The target is a PadR family transcriptional regulator from Clostridiaceae.

Target sequence: MVSTGGQRNRQLPSKFNTTTVVKLFILHFLNQKNCYGNELIDLIEKSLNYIWRPSPGMIYPLLRDMEDNLLIEGWWEEPDKKTKRIYRITEDGKKHFEVIKNINKPLIEESMYILKYTLNTIYD

Starting binder sequence: MSARSRLLHRALRALAPRISPALRRAAEREVEELERRGASDEEFDFLWRTFKYHFGHDDVFRRVEQ

Predicted complex (target, then binder):
């Protein structure tokens, strides 16, 4: 419980959390192609240079929530892939993604600069 | 300024104690962009739904709508 990231900026003016990051990546990759849930996990891990990997217990509830809100659609592929759900982004999902990118970019930038200045001041 | 635009600004003001200043300012810029280009009521309605989903705090959005 101690070192995980979801609220690592609560003591600073910027709030950056894991759920927001994962939702952004989900929409980013689904905007490129349809993906399975486990494929999204792998793509996110790779994009983060293997520093962090979202757990199934984290990502699948997010995918369900995004489906319920019509940002993405999911379906079970053929019987031989019955245990795997494939997702695609909807038109509403694409529009939502553009807004969310715009509002989160300054927050992400501010968080990055805080960490950068911390490193530069204390460790150099 | 339209009634829908006013509702969005009221929602962001009510959310202010619960979200970072950077997030609030960026969300306000999204509303202002729609205002600047004379966006349709449907576009403002979509932004309302987007904010409600993204920020949560459904009690805030319900209260502002009343």
């Amino acid at each position: 419980m101690v070192s995980t990231g979801g609220q690592r900026n609560r003591q600073l003016p910027s709030k950056f959390n894991t759920t927001t990051v994962v939702k952004l990546f989900i929409l980013h990759f689904l905007n490129q192609k349809n993906c399975y849930g486990n494929e999204l996990i792998d793509l996110i891990e790779k994009s983060l240079n293997y520093i962090w990997r979202p757990s199934p217990g984290m990502i699948y509830p997010l995918l369900r929530d995004m489906e319920d809100n019509l940002l993405i659609e999911g379906w079970w592929e053929e019987p031989d892939k019955k245990t795997k759900r494939i997702y695609r982004i909807t038109e509403d999902g694409k529009k939502h993604f553009e807004v969310i990118k715009n509002i989160n970019k300054p927050l992400i930038e501010e968080s990055m600069y805080i960490l950068k200045y911390t490193l530069n001041t204390i460790y150099d | 300024m339209s009634a829908r635009s006013r509702l969005l600004h009221r929602a962001l003001r009510a959310l202010a104690p619960r979200i970072s200043p950077a997030l609030r300012r960026a969300a306000e810029r999204e509303v202002e962009e729609l205002e600047r280009r004379g966006a349709s009521d449907e576009e403002f309605d979509f932004l309302w739904r987007t904010f409600k989903y993204h920020f949560g705090h459904d009690d805030v959005f319900r209260r502002v709508e009343q």

Every structure and every effect on binding described here is a computed prediction, plausible perhaps, but never measured.

The first replacement changes binder threonine 50 to serine, in helix 3, and the modelled interface improves. Thr50 rests against the target's His96 and Val99, whereas Ser50 forms a hydrogen bond to His96. Nearby, binder Phe51 now reaches target Val99, and binder Phe55 reaches target Ile103. Dropping a methyl group while keeping the hydroxyl may let the helix settle more snugly. The Ser50 variant becomes the working design.

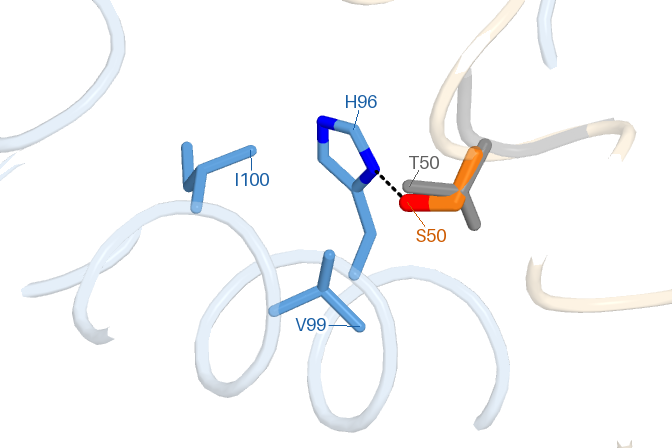
Threonine 50 to serine, with the old side chain in gray, the new one in orange, and the target's His96, Val99 and Ile100 in blue. Dashes in these pictures mark polar contacts in a single prediction; the description keeps to bonds found in a majority of the models.

Changing phenylalanine 46 to lysine, a turn earlier in the same helix, sharply decreases predicted affinity. The phenyl ring lies against the target's Asp92, Lys95 and His96, and lysine trades that packing for a salt bridge to Asp92. An exposed charge pair, competing with water, is probably poor compensation for a broad nonpolar surface. Phe46 stays.

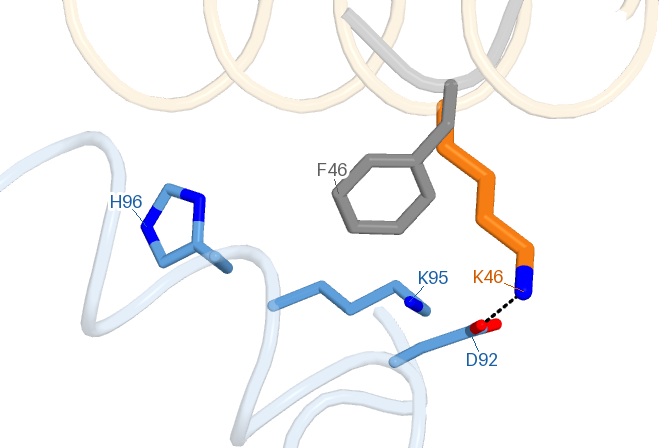
Phenylalanine 46 to lysine, beside target Asp92, Lys95 and His96.

The next design takes phenylalanine 46 to tryptophan, and the modelled interface deteriorates. Trp46 still meets the target's Lys95 and His96, but it exchanges Asp92 for Val99. Aromatic character alone is evidently insufficient, and the smaller phenyl ring seems a closer match to this surface. The working design is unchanged.

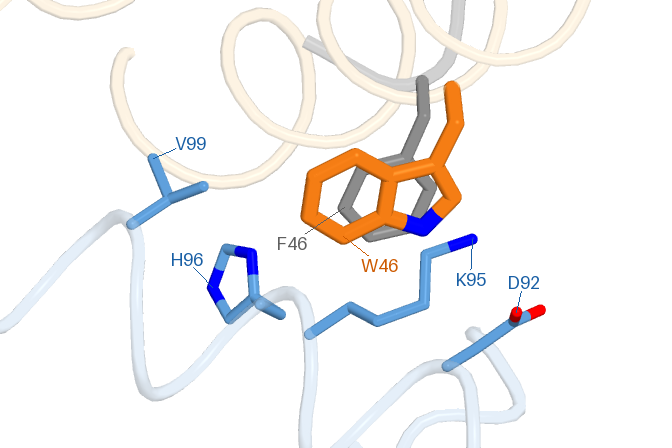
Phenylalanine 46 to tryptophan, with target Asp92, Lys95, His96 and Val99.

In binder helix 2, changing alanine 27 to arginine causes a large decrease in predicted affinity. Ala27 only grazes target Ile103, and with arginine the binder cannot be placed reliably, so there are no new contacts to interpret. A long, charged side chain may be hard to accommodate beside a hydrophobic residue. Alanine is kept.

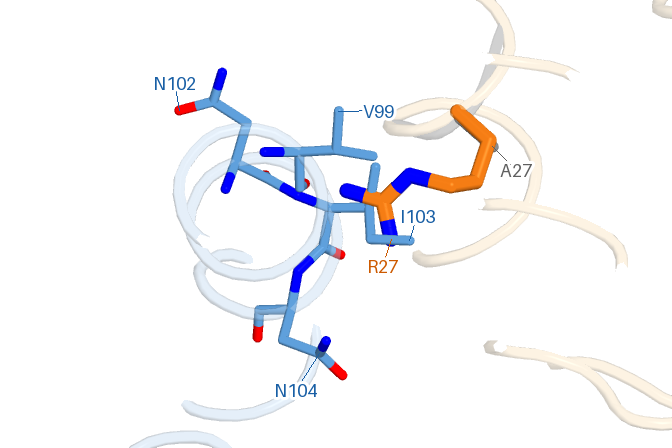
Alanine 27 to arginine, overlaid on the earlier design's pose near target Val99, Asn102, Ile103 and Asn104.

With leucine 23 to phenylalanine, also in helix 2, predicted affinity decreases. Leu23 touches target Ile103, and the ring keeps that contact while extending to the target's Asn104 and Leu107. The wider contact does not explain the loss, although a rigid ring might fit awkwardly here. The replacement is set aside.

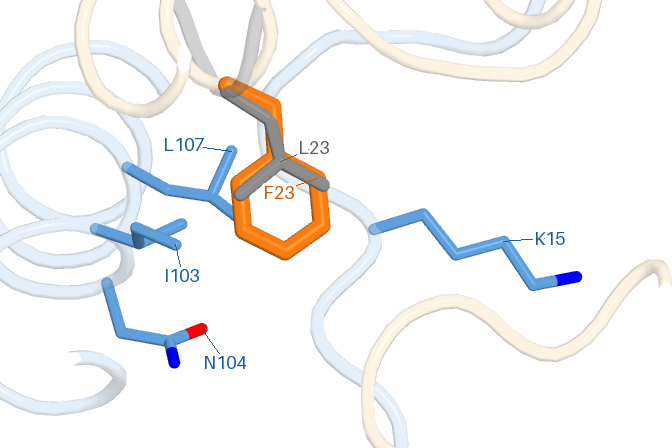
Leucine 23 to phenylalanine, among target Lys15, Ile103, Asn104 and Leu107.

Back in helix 3, histidine 54 to leucine makes the modelled interface deteriorate greatly. In the working design, His54 lies against the target's Ile100 and Ile103 and hydrogen bonds to its Asn104. Leucine retains only Ile103, and the binder's Phe51 and Phe55 lose their packing as well. New contacts from binder Ser20 to target Pro13 and from binder Glu30 to target Ile103 do not compensate. A branched, nonpolar side chain may disturb the seating of the helix, and His54 remains.

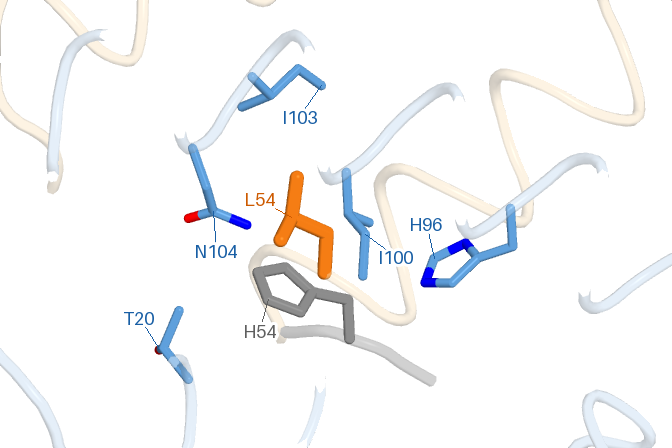
Histidine 54 to leucine, with target Thr20, His96, Ile100, Ile103 and Asn104.

Another design changes histidine 54 to serine and leaves predicted affinity about the same. Ser54 makes only glancing contact with the target's His96, Ile100 and Ile103. Binder Ser50 gains packing against target Val99, while binder Tyr53 loses a hydrogen bond to target Lys23. The histidine's own contacts therefore appear dispensable, which suggests that the trouble with leucine lies in its shape or lack of polarity. With no clear gain, the working design keeps histidine.

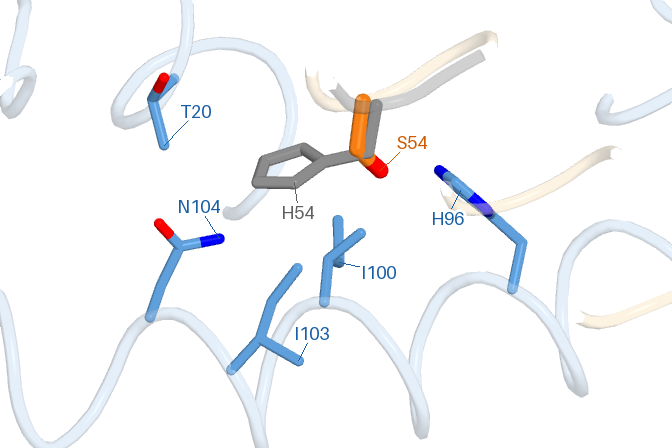
Histidine 54 to serine, with target Thr20, His96, Ile100, Ile103 and Asn104.

When the replacement is alanine 27 to phenylalanine, the modelled interface deteriorates severely. Despite its size, the ring merely brushes target Ile103, as alanine does, and the binder shifts. Binder Ser50 picks up target Val99, but the binder's Ala26, Phe51 and Tyr53 lose contacts with the target's Pro106, Val99 and Lys23, respectively. The ring seems to displace the binder without finding a place of its own, and it is not adopted.

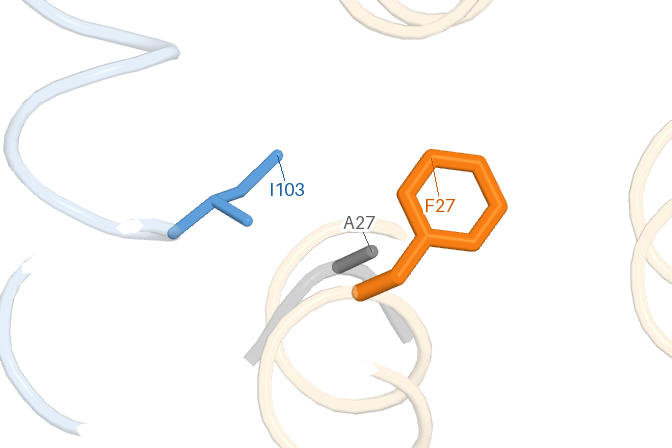
Alanine 27 to phenylalanine, next to target Ile103.

Changing histidine 57 to aspartate, in the loop after helix 3, has no appreciable effect on predicted affinity. Neither side chain makes a lasting contact with the target, which probably explains why a new negative charge matters so little. His57 is retained.

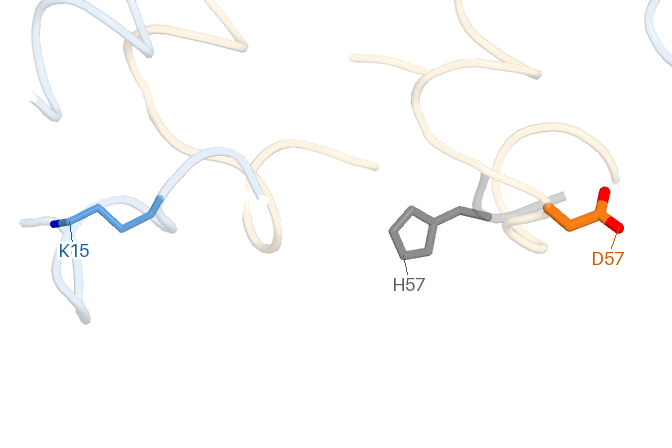
Histidine 57 to aspartate, shown with target Lys15.

The replacement of phenylalanine 55 to tyrosine, in helix 3, decreases predicted affinity markedly. Phe55 sits against target Ile103, whereas Tyr55 hardly reaches it. The only chemical difference is a hydroxyl group, which may be costly to bury and may turn the ring away from its hydrophobic partner. Phenylalanine stays in place.

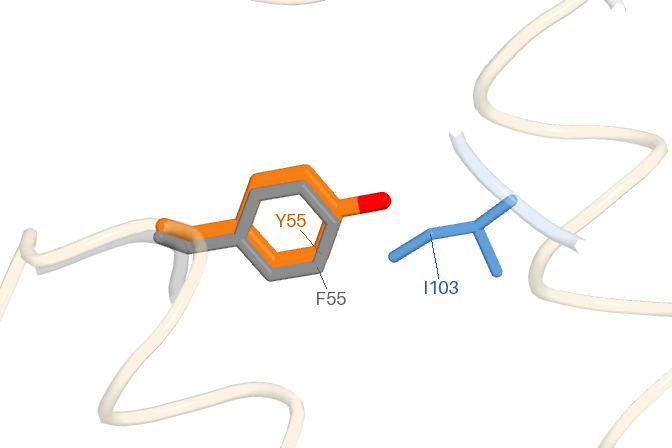
Phenylalanine 55 to tyrosine, beside target Ile103.

In helix 2, the next design changes alanine 26 to methionine, and the modelled interface deteriorates substantially. Both residues contact the target's Ile103 and Pro106, so the longer chain finds no new partner, while binder Phe55 loses its hold on Ile103. Alanine may allow a close approach on which other contacts depend. Methionine is discarded.

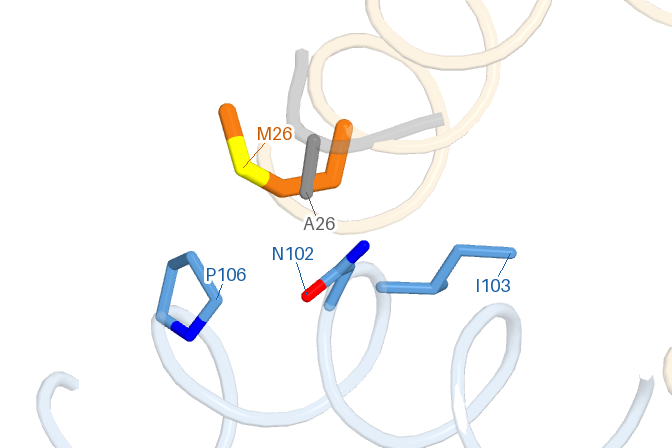
Alanine 26 to methionine, with target Asn102, Ile103 and Pro106.

Taking alanine 26 to isoleucine brings a steep decrease in predicted affinity. In place of alanine's fit against target Ile103 and Pro106, the prediction offers no dependable bound arrangement. Crowding by the branched side chain is a reasonable guess, but there are no contacts to confirm it. Ala26 is kept.

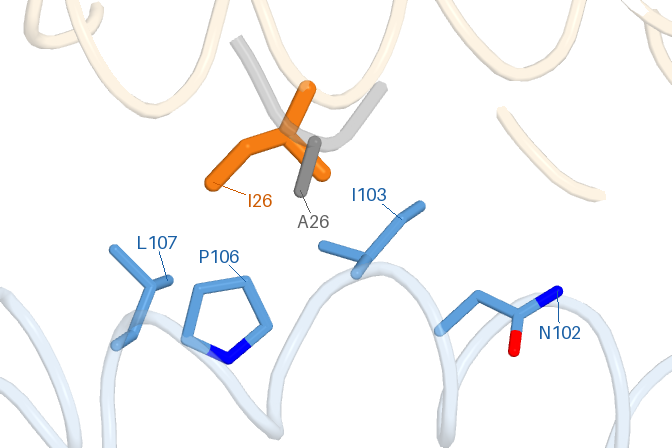
Alanine 26 to isoleucine, with target Asn102, Ile103, Pro106 and Leu107.

With serine 50 to asparagine, the modelled interface deteriorates sharply. Ser50 hydrogen bonds to target His96, whereas the Asn50 binder has no well-defined position on the target. Asparagine can also form hydrogen bonds, so polarity alone seems insufficient. Since serine outperforms both threonine and asparagine, the site probably rewards small size, and serine remains.

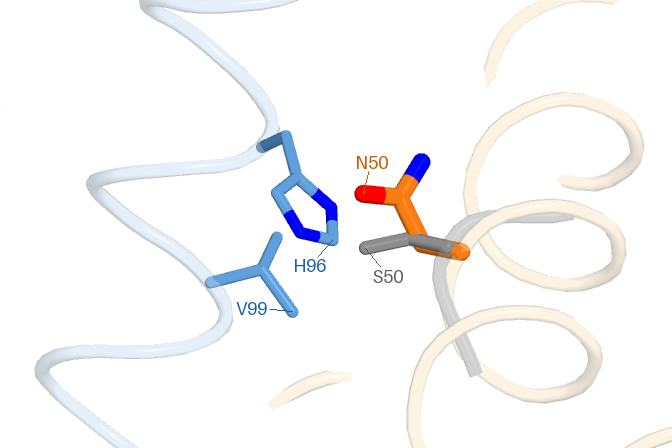
Serine 50 to asparagine, facing target His96 and Val99.

Changing alanine 27 to leucine leaves predicted affinity essentially level. Leu27 makes fuller contact with target Ile103 than alanine does, and binder His57 gains a hydrogen bond to target Asn69. In exchange, the binder's Ala26, Tyr53 and His54 lose contacts with the target's Pro106, Lys23 and Ile100, respectively. The gains and losses appear to cancel. Position 27 thus seems to tolerate some aliphatic bulk, though not arginine or a phenyl ring. The working design keeps alanine.

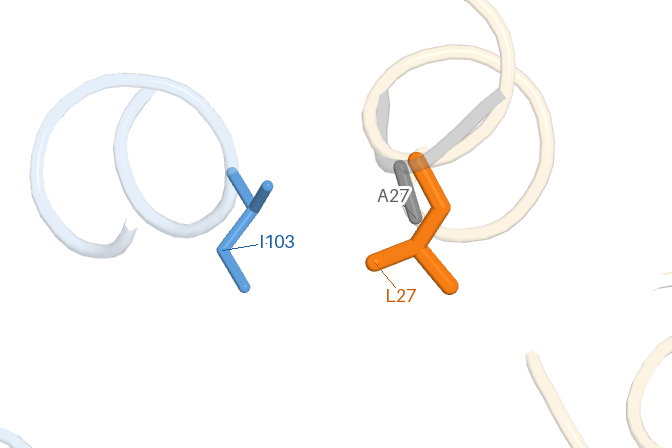
Alanine 27 to leucine, next to target Ile103.

The design carrying phenylalanine 55 to asparagine shows a large decrease in predicted affinity. The ring that covers target Ile103 is gone, and no trustworthy model of the complex emerges. Together with the tyrosine result, this suggests that position 55 needs a wholly nonpolar side chain. Phe55 is retained.

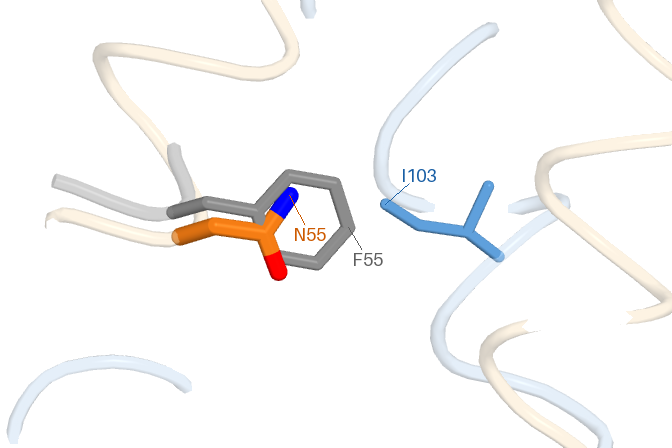
Phenylalanine 55 to asparagine, beside target Ile103.

Shortening glutamate 30 to aspartate, in helix 2, decreases predicted affinity. Glu30 both lies against target Asn102 and hydrogen bonds to it, while Asp30 only skims the target's Val99, Asn102 and Ile103. Binder Ser50 gains contact with Val99, but this does not offset the loss. Because the charge is the same, reach is the likely issue. Glutamate stays.

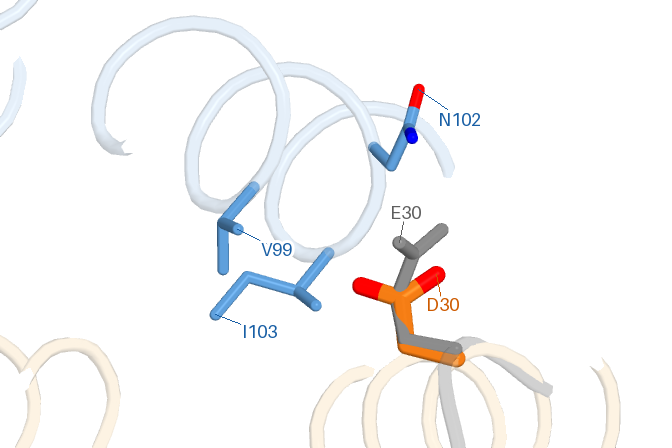
Glutamate 30 to aspartate, with target Val99, Asn102 and Ile103.

The next replacement is leucine 23 to glutamine, and predicted affinity increases. Gln23 keeps leucine's contact with target Ile103 and adds target Leu107, while binder Ala27 now settles against Ile103. Phenylalanine also reaches Leu107, so that contact alone is unlikely to be the explanation. Glutamine's slender, flexible chain may pack through its methylene groups while leaving its amide in water. Gln23 joins Ser50 in the working design.

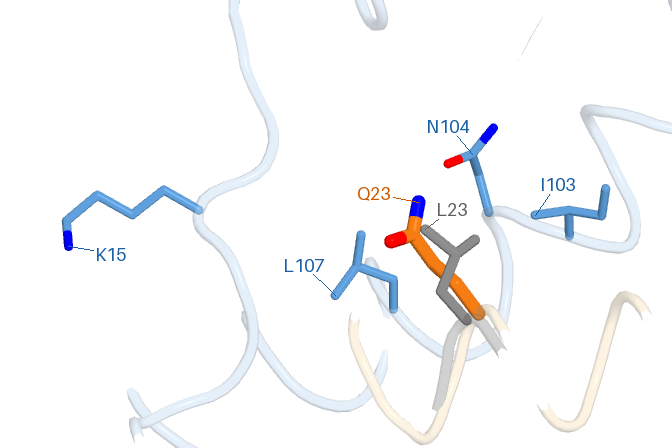
Leucine 23 to glutamine, among target Lys15, Ile103, Asn104 and Leu107.

In helix 3, changing tyrosine 53 to isoleucine improves the modelled interface. Tyr53 hydrogen bonds to the target's Lys23 and Asp65 and lies against its Asp65, Asn69, Leu71 and His96. Isoleucine gives up both hydrogen bonds but keeps the packing with Asn69, Leu71 and His96. Meanwhile, binder Arg49 gains a hydrogen bond to the backbone of target Asn69 and a salt bridge to target Asp92. The smaller residue may preserve the useful nonpolar contact while making room for this arginine, one turn away. Ile53 is carried forward.

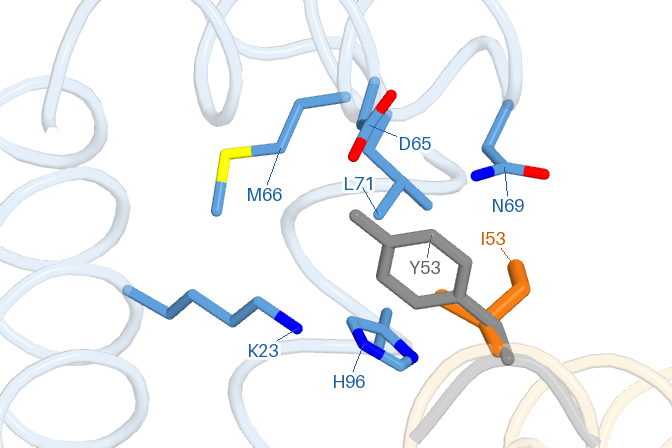
Tyrosine 53 to isoleucine, with target Lys23, Asp65, Met66, Asn69, Leu71 and His96.

Changing alanine 26 to tryptophan in this working design decreases predicted affinity. Like alanine, Trp26 contacts the target's Ile103 and Pro106, but the binder's Ala22, Gln23 and Phe51 lose their packing against the target's Pro106, Ile103 and Val99, respectively. As with methionine, a larger residue seems to keep its own contacts at the expense of others. The replacement is dropped.

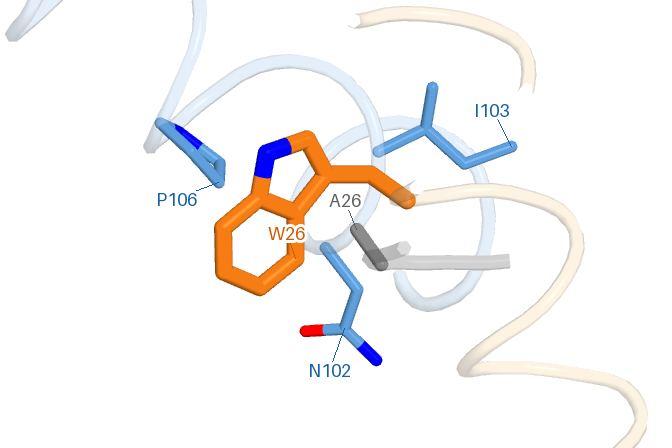
Alanine 26 to tryptophan, with target Asn102, Ile103 and Pro106.

The best design overall combines threonine 50 to serine, leucine 23 to glutamine and tyrosine 53 to isoleucine. Its predicted affinity is far higher than that of the starting binder, and its interface is modelled with confidence.

Final binder sequence: MSARSRLLHRALRALAPRISPAQRRAAEREVEELERRGASDEEFDFLWRSFKIHFGHDDVFRRVEQ

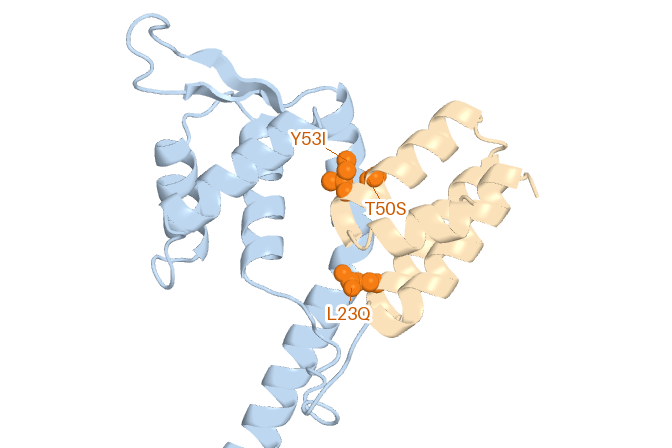
The whole final complex, with the target in pale blue, the binder in pale orange, and the side chains that differ from the start as orange spheres.

The predictions favor a binder that fits two helices closely around the target's hydrophobic Val99 and Ile103. From helix 2, Gln23, Ala26 and Ala27 meet Ile103, with Ala22 and Ala26 covering target Pro106. This side does best with a flexible, unbranched chain at 23, alanine at 26, alanine or leucine at 27, and a glutamate at 30 long enough to hydrogen bond to target Asn102.

From helix 3, Leu47 and Phe51 cover target Val99, while Phe51, His54 and Phe55 close around Ile103. The predictions prefer plain phenyl rings at 46 and 55, and a small hydroxyl-bearing residue at 50 to hydrogen bond to target His96. They also favor a compact hydrophobic residue at 53, alongside an Arg49 that reaches the target's Asn69 and Asp92. Position 54 accepts either of the polar residues histidine and serine.

The replacements to avoid, on these predictions, are larger residues at 26 or 50, arginine or phenylalanine at 27, phenylalanine at 23, a shorter acid at 30, lysine or tryptophan at 46, leucine at 54, and polar groups at 55. Each favored replacement brings other binder residues into contact with the target, so a side chain here is best judged by its effect on its neighbors as well as by what it touches itself.